Client: My target is a Nudix hydrolase domain-containing protein from the Parcubacteria group: MPSKNSKKVICHDIDGKTYEFDSSELRFRPSVYGILIKDNKILLSPQWDGYDFPGGGMELHETVHEGLVREFLEETGFTVQPQQLIACESSFFYPKYSKLSTQPANTVLIYYTVTLVKGRLSTDGFDETEKAYAKIAEWIDLDKIEALKFLNPVDSVAIIHKALTLTKASA

The starting binder is this nanobody: QVQLVESGGGLVQAGGSLRLSCAASGIIFGMSTMAWYRQDPGKQRALVARISRLGYIYYDDSVKGRFTISRDNAKNTVHLQMNSLKPEDTAVYYCNADYGSSGFEYWGQGTQVTVSS

Predicted starting complex, target first:
């Protein structure tokens, strides 16, 4: 069987710096994210000193919708219903932040608008140490999104604007 | 340096119990989703159980009612209590830490679980 099918791939970290890897070093990571907009606010997930959309990698047994609903619940406590596809992006991504790094990935980033079914944000069961480190999702005013730092490999503001266009078309 | 160190694996008779532990260092444990995966020879790693930073739990159908995942954020540990073990549970079990949407993910070295009939 073939043993020399790897290719060199350029991956980018969050700051756009490039790194070369063999394709055999990459993880394949299809990922799903939800854009929940309500009352002129968007629900975002804090990530270190910035934000991302709620979501994450799919499991092998999941459809896109199943993975999205699960990841959204796990990160925010909200149950959502996926609605419209916003975008599907490719990114050769090297997750590197400060001195932390992990395996680079060929990521497929799938974005959907979602609507809220149920849930609320709470840390009531956390002790003081857990509250200091456990960040939960936040409602951010849409007027402030261009000032936010997004810790992801896409143009997050553009994704939000596409979501608003889809929502406006239904209004 | 990030380290995830599994322990508690070994050989056990069918019907027995084991408790796997994973000690994490070099990460912000309270921001991570912790999980246990298994790997059978020649196969990809498969999810067994996951516990989110908010405490939401998932189990693979094959282990529901027999396995219990838990986390102790004060000690930076995650555990898998494995009861009513079957020969089919024989695998290498891996601890996983995932920071959600950002794609930061870490793996332990694995611990062997062997269930004899």
């Amino acid at each position: 069987m073939p043993s020399k099918n790897s290719k060199k791939v350029i991956c980018h970290d969050i700051d756009g710096k490039t790194y070369e890897f063999d394709s055999s070093e990459l993880r394949f990571r299809p990922s799903v994210y939800g854009i929940l907009i309500k009352d002129n606010k968007i629900l975002l997930s804090p990530q270190w000193d910035g934000y991302d959309f709620p979501g994450g990698g799919m499991e092998l047994h999941e459809t896109v919708h199943e993975g999205l609903v699960r990841e959204f619940l796990e990160e925010t406590g909200f149950t959502v219903q996926p609605q419209q596809l916003i975008a599907c992006e490719s990114s050769f991504f090297y997750p590197k932040y400060s001195k932390l790094s992990t395996q680079p990935a060929n990521t497929v980033l799938i974005y959907y608008t979602v609507t809220l079914v149920k849930g609320r944000l709470s840390t009531d069961g956390f002790d003081e140490t857990e509250k200091a480190y456990a960040k939960i999702a936040e409602w951010i005013d849409l007027d402030k999104i261009e000032a936010l730092k997004f810790l992801n490999p896409v143009d997050s503001v553009a994704i939000i604007h596409k979501a608003l266009t889809l929502t406006k078309a239904s209004a | 340096q990030v380290q995830l160190v599994e322990s508690g694996g070994g050989l056990v008779q069918a019907g027995g119990s084991l408790r796997l532990s994973c000690a994490a260092s070099g990460i912000i444990f309270g921001m991570s989703t912790m999980a246990w995966y298994r790997q059978d020879p020649g196969k990809q790693r498969a999810l067994v159980a996951r516990i989110s930073r908010l405490g939401y739990i998932y189990y693979d159908d094959s282990v529901k009612g027999r396995f219990t995942i838990s986390r102790d954020n004060a000690k930076n540990t995650v555990h898998l209590q494995m009861n009513s073990l079957k020969p089919e549970d024989t695998a290498v079990y891996y601890c996983n830490a995932d920071y959600g949407s950002s794609g930061f993910e870490y793996w332990g070295q694995g611990t062997q679980v062997t269930v004899s009939s």

How does it sit?

Consultant: Numbering runs sequentially along each chain, not by an antibody scheme. In CDR3, Ser101 lies against the target's Tyr33 and Asp52, Phe104 rests on a patch around target Trp48 and Pro95, and Glu105 pairs with target Arg27. In CDR2, Arg50 forms salt bridges with target Glu59 and Glu74, while Leu54, Tyr56 and Tyr58 cover the surface nearby. All the structures and changes in binding here are computed, not measured.

Client: Do the first round's swaps, S52A, S102G and G103P, hurt binding?

Consultant: No, they are predicted to help, and they carry forward. Pro103 rests against target Phe93, whereas glycine only brushed the surface. Ala52 keeps serine's contact with target Glu74, and Gly102 touches only lightly. The binder's Met31 gains target Ala134, though its Ser101 loses some contacts. Proline may stiffen the loop while glycine lets it turn, but no swap can be credited alone.

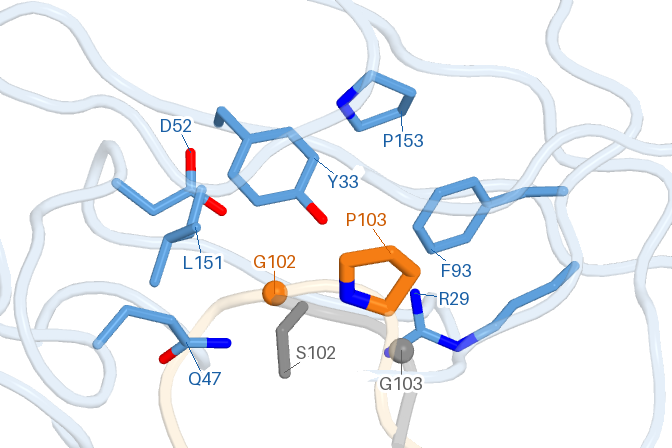
G103P and S102G near target Arg29, Tyr33 and Phe93, with old side chains gray, new ones orange and target residues blue. Dashes in these pictures mark polar contacts in a single prediction; a bond that most other predictions lack is treated as absent in the text.

Client: With M31A, L54A and P103I, would the binder hold on more firmly?

Consultant: No, far less firmly by prediction, and no reliable pose emerges. Alanine shortens the side chains that met target Ala134, Thr76 and Phe126, and isoleucine replaces the ring against target Phe93. Lost nonpolar contact and a looser loop are plausible causes.

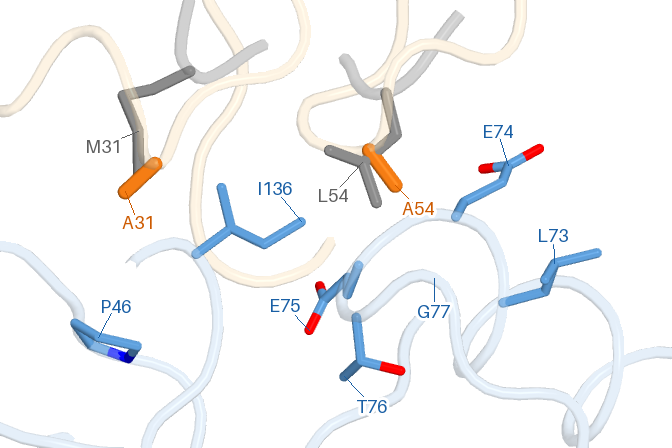
L54A and M31A, with target Glu75, Thr76 and Ile136.

Client: Is the G30A and E105D variant a stronger binder than the best design so far?

Consultant: No, it is predicted to be weaker. Asp105 keeps the salt bridge to target Arg27 but loses the one to Arg29 and the backbone hydrogen bond to Thr102, perhaps because it is shorter. Ala30 only grazes the target, as glycine did, while the binder's Met31 and Asn73 lose contacts.

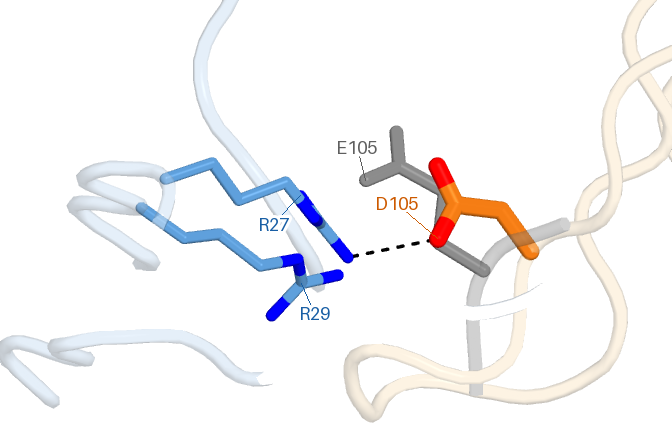
E105D beside target Arg27 and Arg29.

Client: Do Y58N, S101F and G102N hurt binding?

Consultant: Yes, predicted binding falls sharply. Asn58 gives up tyrosine's hydrogen bond and packing with target His61. Phe101 lies against target Gln47, Trp48, Asp52 and Leu151, but Ser101's hydrogen bonds disappear, and Asn102 adds little. Bulk seems a poor substitute for those polar contacts.

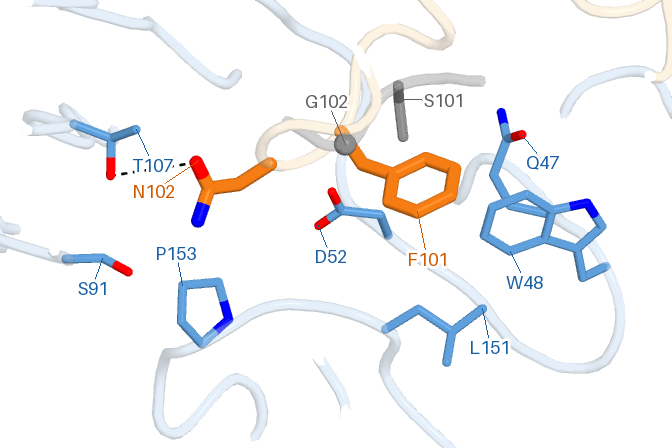
S101F and G102N among target Gln47, Trp48, Asp52 and Leu151.

Client: Would G26V, Y58L and Y99W give a firmer hold?

Consultant: No, the modelled hold is less firm. Val26 gains contact with target Tyr133, and Trp99 meets target Trp48 as tyrosine did. But Leu58, with neither ring nor hydroxyl, loses target His61, and binder Met31 leaves target Ala134. Those losses may outweigh the added packing.

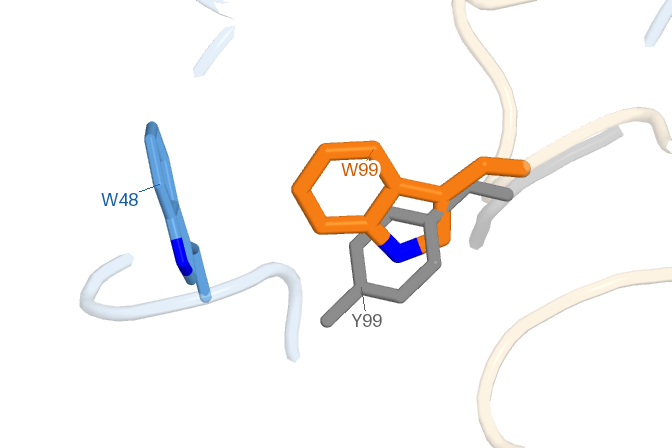
Y99W beside target Trp48.

Client: Is the variant with F104L and E105Y stronger?

Consultant: No, it is computed to be far weaker, with no trustworthy placement. Phe104 lay against target Trp48, Phe93, Pro95 and Tyr97, a ring-rich patch that leucine probably fills less well. Tyr105 lacks the charge that paired glutamate with target Arg27 and Arg29.

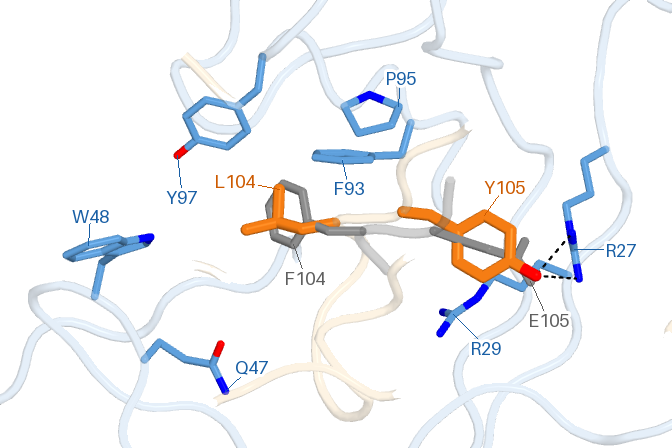
F104L and E105Y with target Arg27, Arg29, Trp48 and Phe93.

Client: Does combining G30L, Y56R and F104R hurt?

Consultant: Yes, it lowers predicted binding. Arg104 finds a salt bridge with target Asp49 but abandons the aromatic patch. Arg56 keeps target Leu73 and loses Glu74, while Leu30 picks up target Tyr133. The new contacts apparently do not repay the lost aromatic packing.

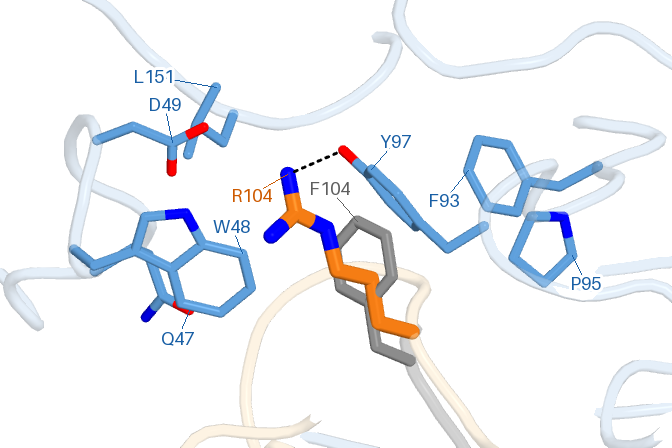
F104R with target Trp48, Asp49, Phe93 and Tyr97.

Client: Would the binder grip more firmly with M31F and E105D?

Consultant: No, the expected grip is much weaker. Asp105 again keeps only the salt bridge to target Arg27. Phe31 touches target Tyr133 as well as Ala134, and binder Tyr106 loses target Ser101. The shorter acid is a recurring suspect, though the contacts do not explain so large a drop.

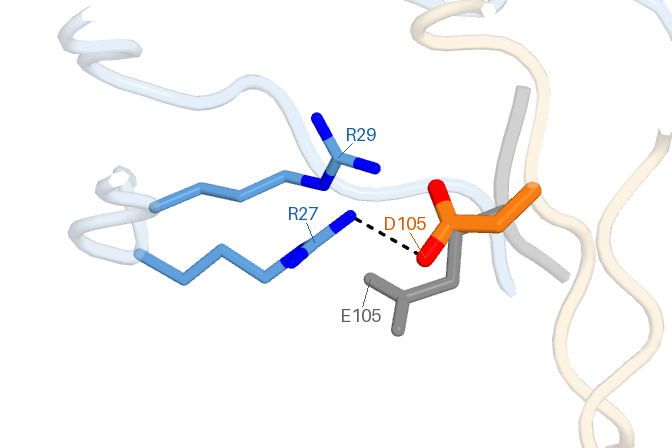
E105D with the target's Arg27 and Arg29.

Client: Is the G30A and S32L variant stronger than the best design so far?

Consultant: Yes, it is predicted to be stronger, and later rounds build on it. Gly30 only skimmed target Glu130, and neither Ser32 nor the new residues touch the target steadily. The gains lie elsewhere: binder Ile27, Tyr56 and Ser101 now meet target Leu100, Gly77 and Asp52, respectively. The swaps may reshape or steady CDR1, but their own contacts do not explain the result.

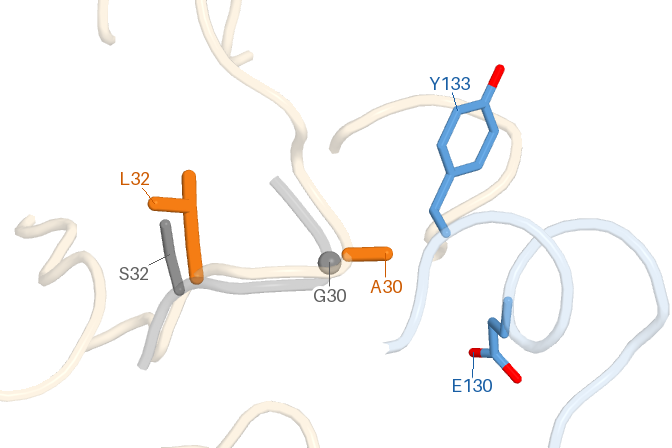
G30A and S32L, with target Glu130 and Tyr133.

Client: Do M31F, Y56T and S101N hurt binding?

Consultant: Yes, the predicted loss is large, and the pose is uncertain. By now the binder's Ser101 hydrogen-bonds to target Arg29, Tyr33, Gln47 and Asp52, a polar pocket where even asparagine may be too big. Threonine probably cannot cover target Leu73, Glu74 and Gly77 as tyrosine did, and Phe31 puts a rigid ring where flexible methionine met target Ala134.

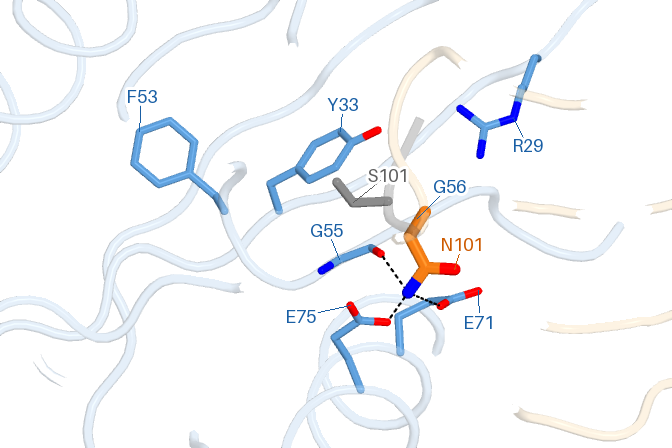
S101N among target Arg29, Tyr33, Gly55 and Glu75.

Client: With Y58F, Y99L and S101L, would it hold more tightly?

Consultant: No, much less tightly in the prediction. Each swap removes a hydroxyl. Phe58 loses target His61, and Leu99 still touches target Trp48 but no longer bonds to its backbone. Leu101 trades serine's hydrogen bonds for packing. New polar contacts form elsewhere, but apparently do not compensate.

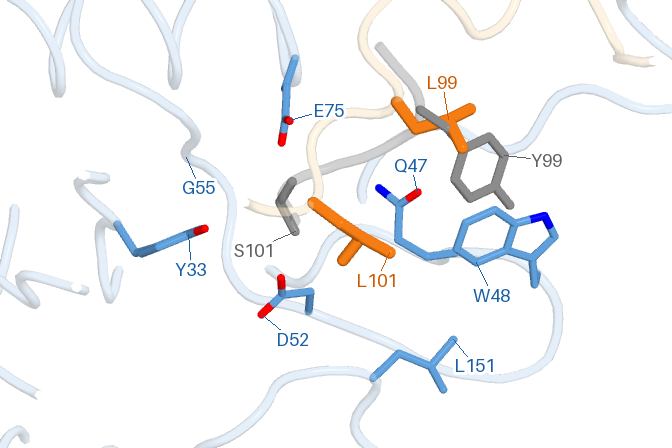
S101L and Y99L with target Tyr33, Gln47, Trp48 and Asp52.

Client: Is the A30Y and G102Y variant a stronger binder?

Consultant: No, it is modelled as far weaker, without a dependable pose. Ala30 had no steady contact, while the backbone of Gly102 bonded to target Arg29. A tyrosine at 102 may crowd the site or prevent a turn that glycine allows.

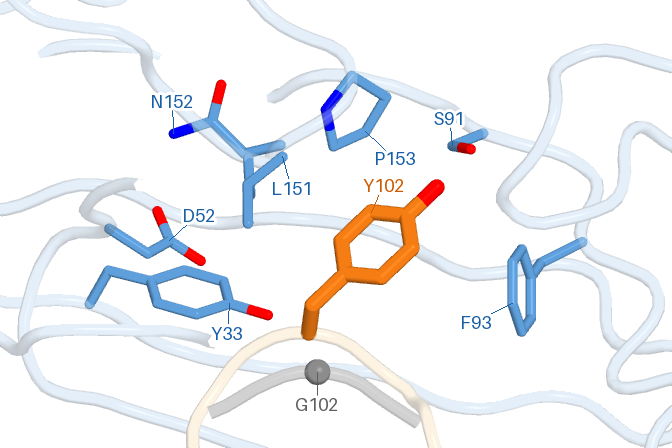
G102Y among target Tyr33, Asp52, Phe93 and Leu151.

Client: Do G26T, Y56L and Y58H hurt?

Consultant: Yes, computed binding weakens. Leu56 keeps target Leu73 but loses Glu74 and Gly77, His58 loses target His61, and Thr26 finds no steady partner. Binder Ile27 and Arg53 also lose contacts. Both CDR2 positions seem to benefit from tyrosine's reach.

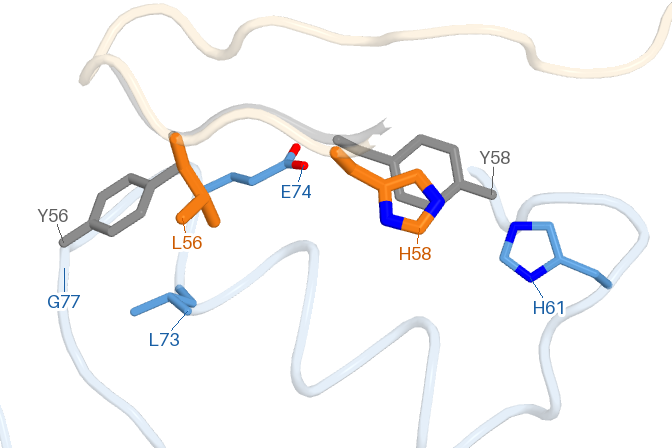
Y56L and Y58H with target His61, Leu73, Glu74 and Gly77.

Client: Would L32A, S101R and P103Y make the hold firmer?

Consultant: No, the predicted hold is far weaker, and the binder cannot be placed reliably. Arginine probably overfills serine's pocket. Tyrosine replaces a proline that nestled against target Arg29, Phe93, Pro95 and Thr107. Leu32 had no steady target contact, so any effect of trimming it is likely indirect.

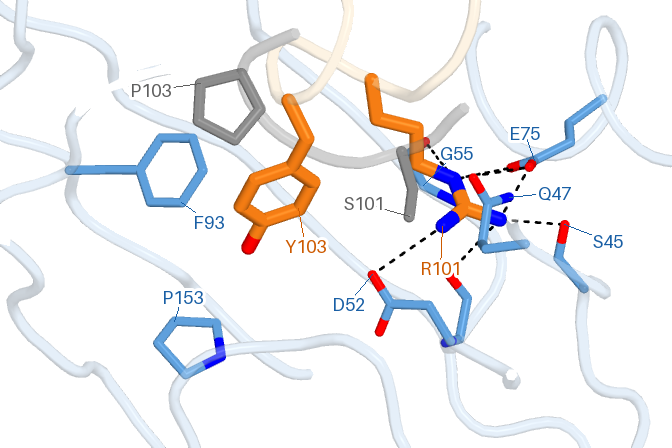
S101R and P103Y with target Gln47, Asp52, Glu75 and Phe93.

Client: Is the L54R and G102R variant stronger?

Consultant: No, it is expected to be much weaker, and no convincing complex forms. Leu54 rested on target Thr76 and Phe126, where a charged group is probably unwelcome. Arg102 adds bulk where glycine's backbone approached target Arg29, and the like charges may repel.

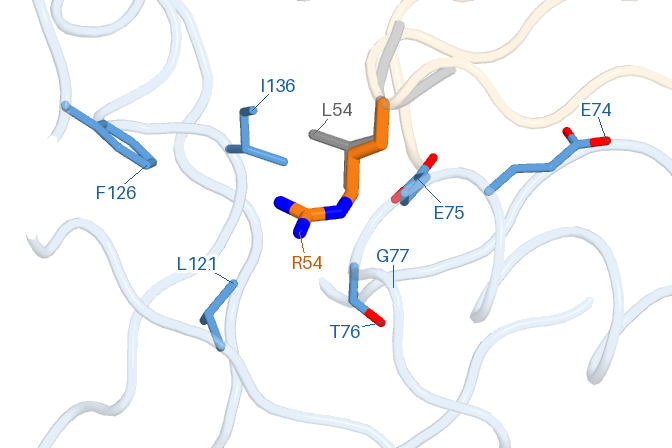
L54R near target Thr76, Leu121, Phe126 and Ile136.

Client: Do M31R and Y99L hurt binding?

Consultant: Yes, badly, according to the prediction. Arg31 lies against target Lys135 instead of Ala134, bringing positive residues together. Leu99 touches target Gln47 and Trp48 but again lacks tyrosine's hydrogen bond. Either could contribute, despite a new salt bridge from binder Asp98 to target Arg29.

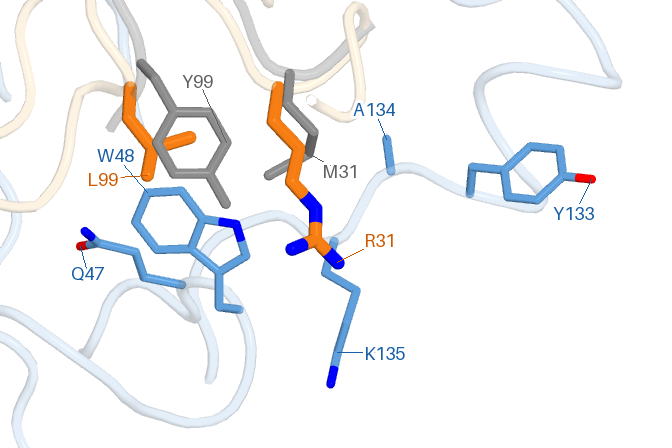
M31R and Y99L with target Gln47, Trp48, Ala134 and Lys135.

Client: Would the binder hold more firmly with Y58V and G100E?

Consultant: No, far less firmly as modelled, with no clear pose. Valine cannot make tyrosine's hydrogen bond to target His61. Gly100 sat near target Gln47 and Glu75, so glutamate probably brings both crowding and repulsion to an acidic spot.

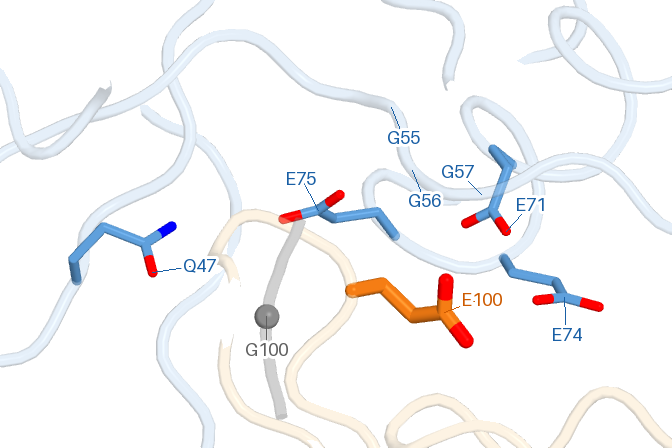
G100E near target Gln47, Glu71, Glu74 and Glu75.

Client: Which design is best overall?

Consultant: The one from round nine, carrying G30A, S32L, S52A, S102G and G103P. It is predicted to bind far better than the start, and its interface is modelled with confidence.

Its sequence is: QVQLVESGGGLVQAGGSLRLSCAASGIIFAMLTMAWYRQDPGKQRALVARIARLGYIYYDDSVKGRFTISRDNAKNTVHLQMNSLKPEDTAVYYCNADYGSGPFEYWGQGTQVTVSS

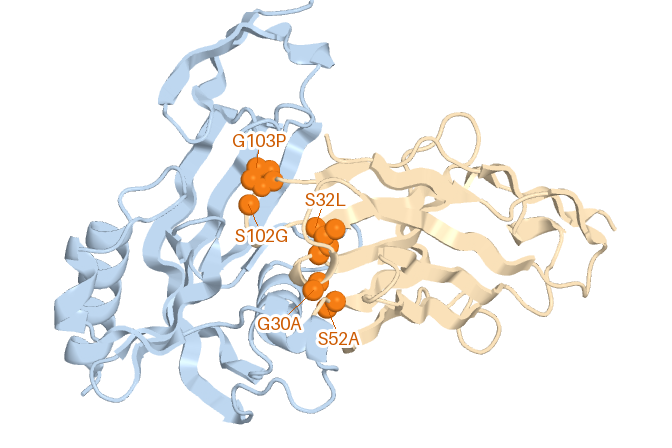
The whole final complex, with the target pale blue, the binder pale orange and side chains that differ from the start as orange spheres.

Client: What does this target want from a binder?

Consultant: The swaps come in groups, so preferences at single positions are inferences. In CDR3, the predictions favor a compact run of Gly100, Ser101, Gly102 and Pro103, with serine hydrogen-bonding in the polar pocket and proline against target Phe93. Around it they favor Tyr99 bonding to the backbone of target Trp48, aromatic Phe104 on the ring-rich patch, and Glu105, rather than a shorter acid, by target Arg27.

In CDR2, they favor nonpolar Leu54 against target Phe126, Tyr56 over target Leu73 and Glu74, and Tyr58 at target His61. The binder's Arg50 pairs with target Glu59 and Glu74, though no swap tests it. In CDR1, they favor flexible Met31 flanked by Ala30 and Leu32.

The predictions argue against bulk or charge at binder positions 100 to 102, replacing the proline, and giving up the interface tyrosines or Phe104. Extra packing does not appear to make up for lost hydrogen bonds in this pocket.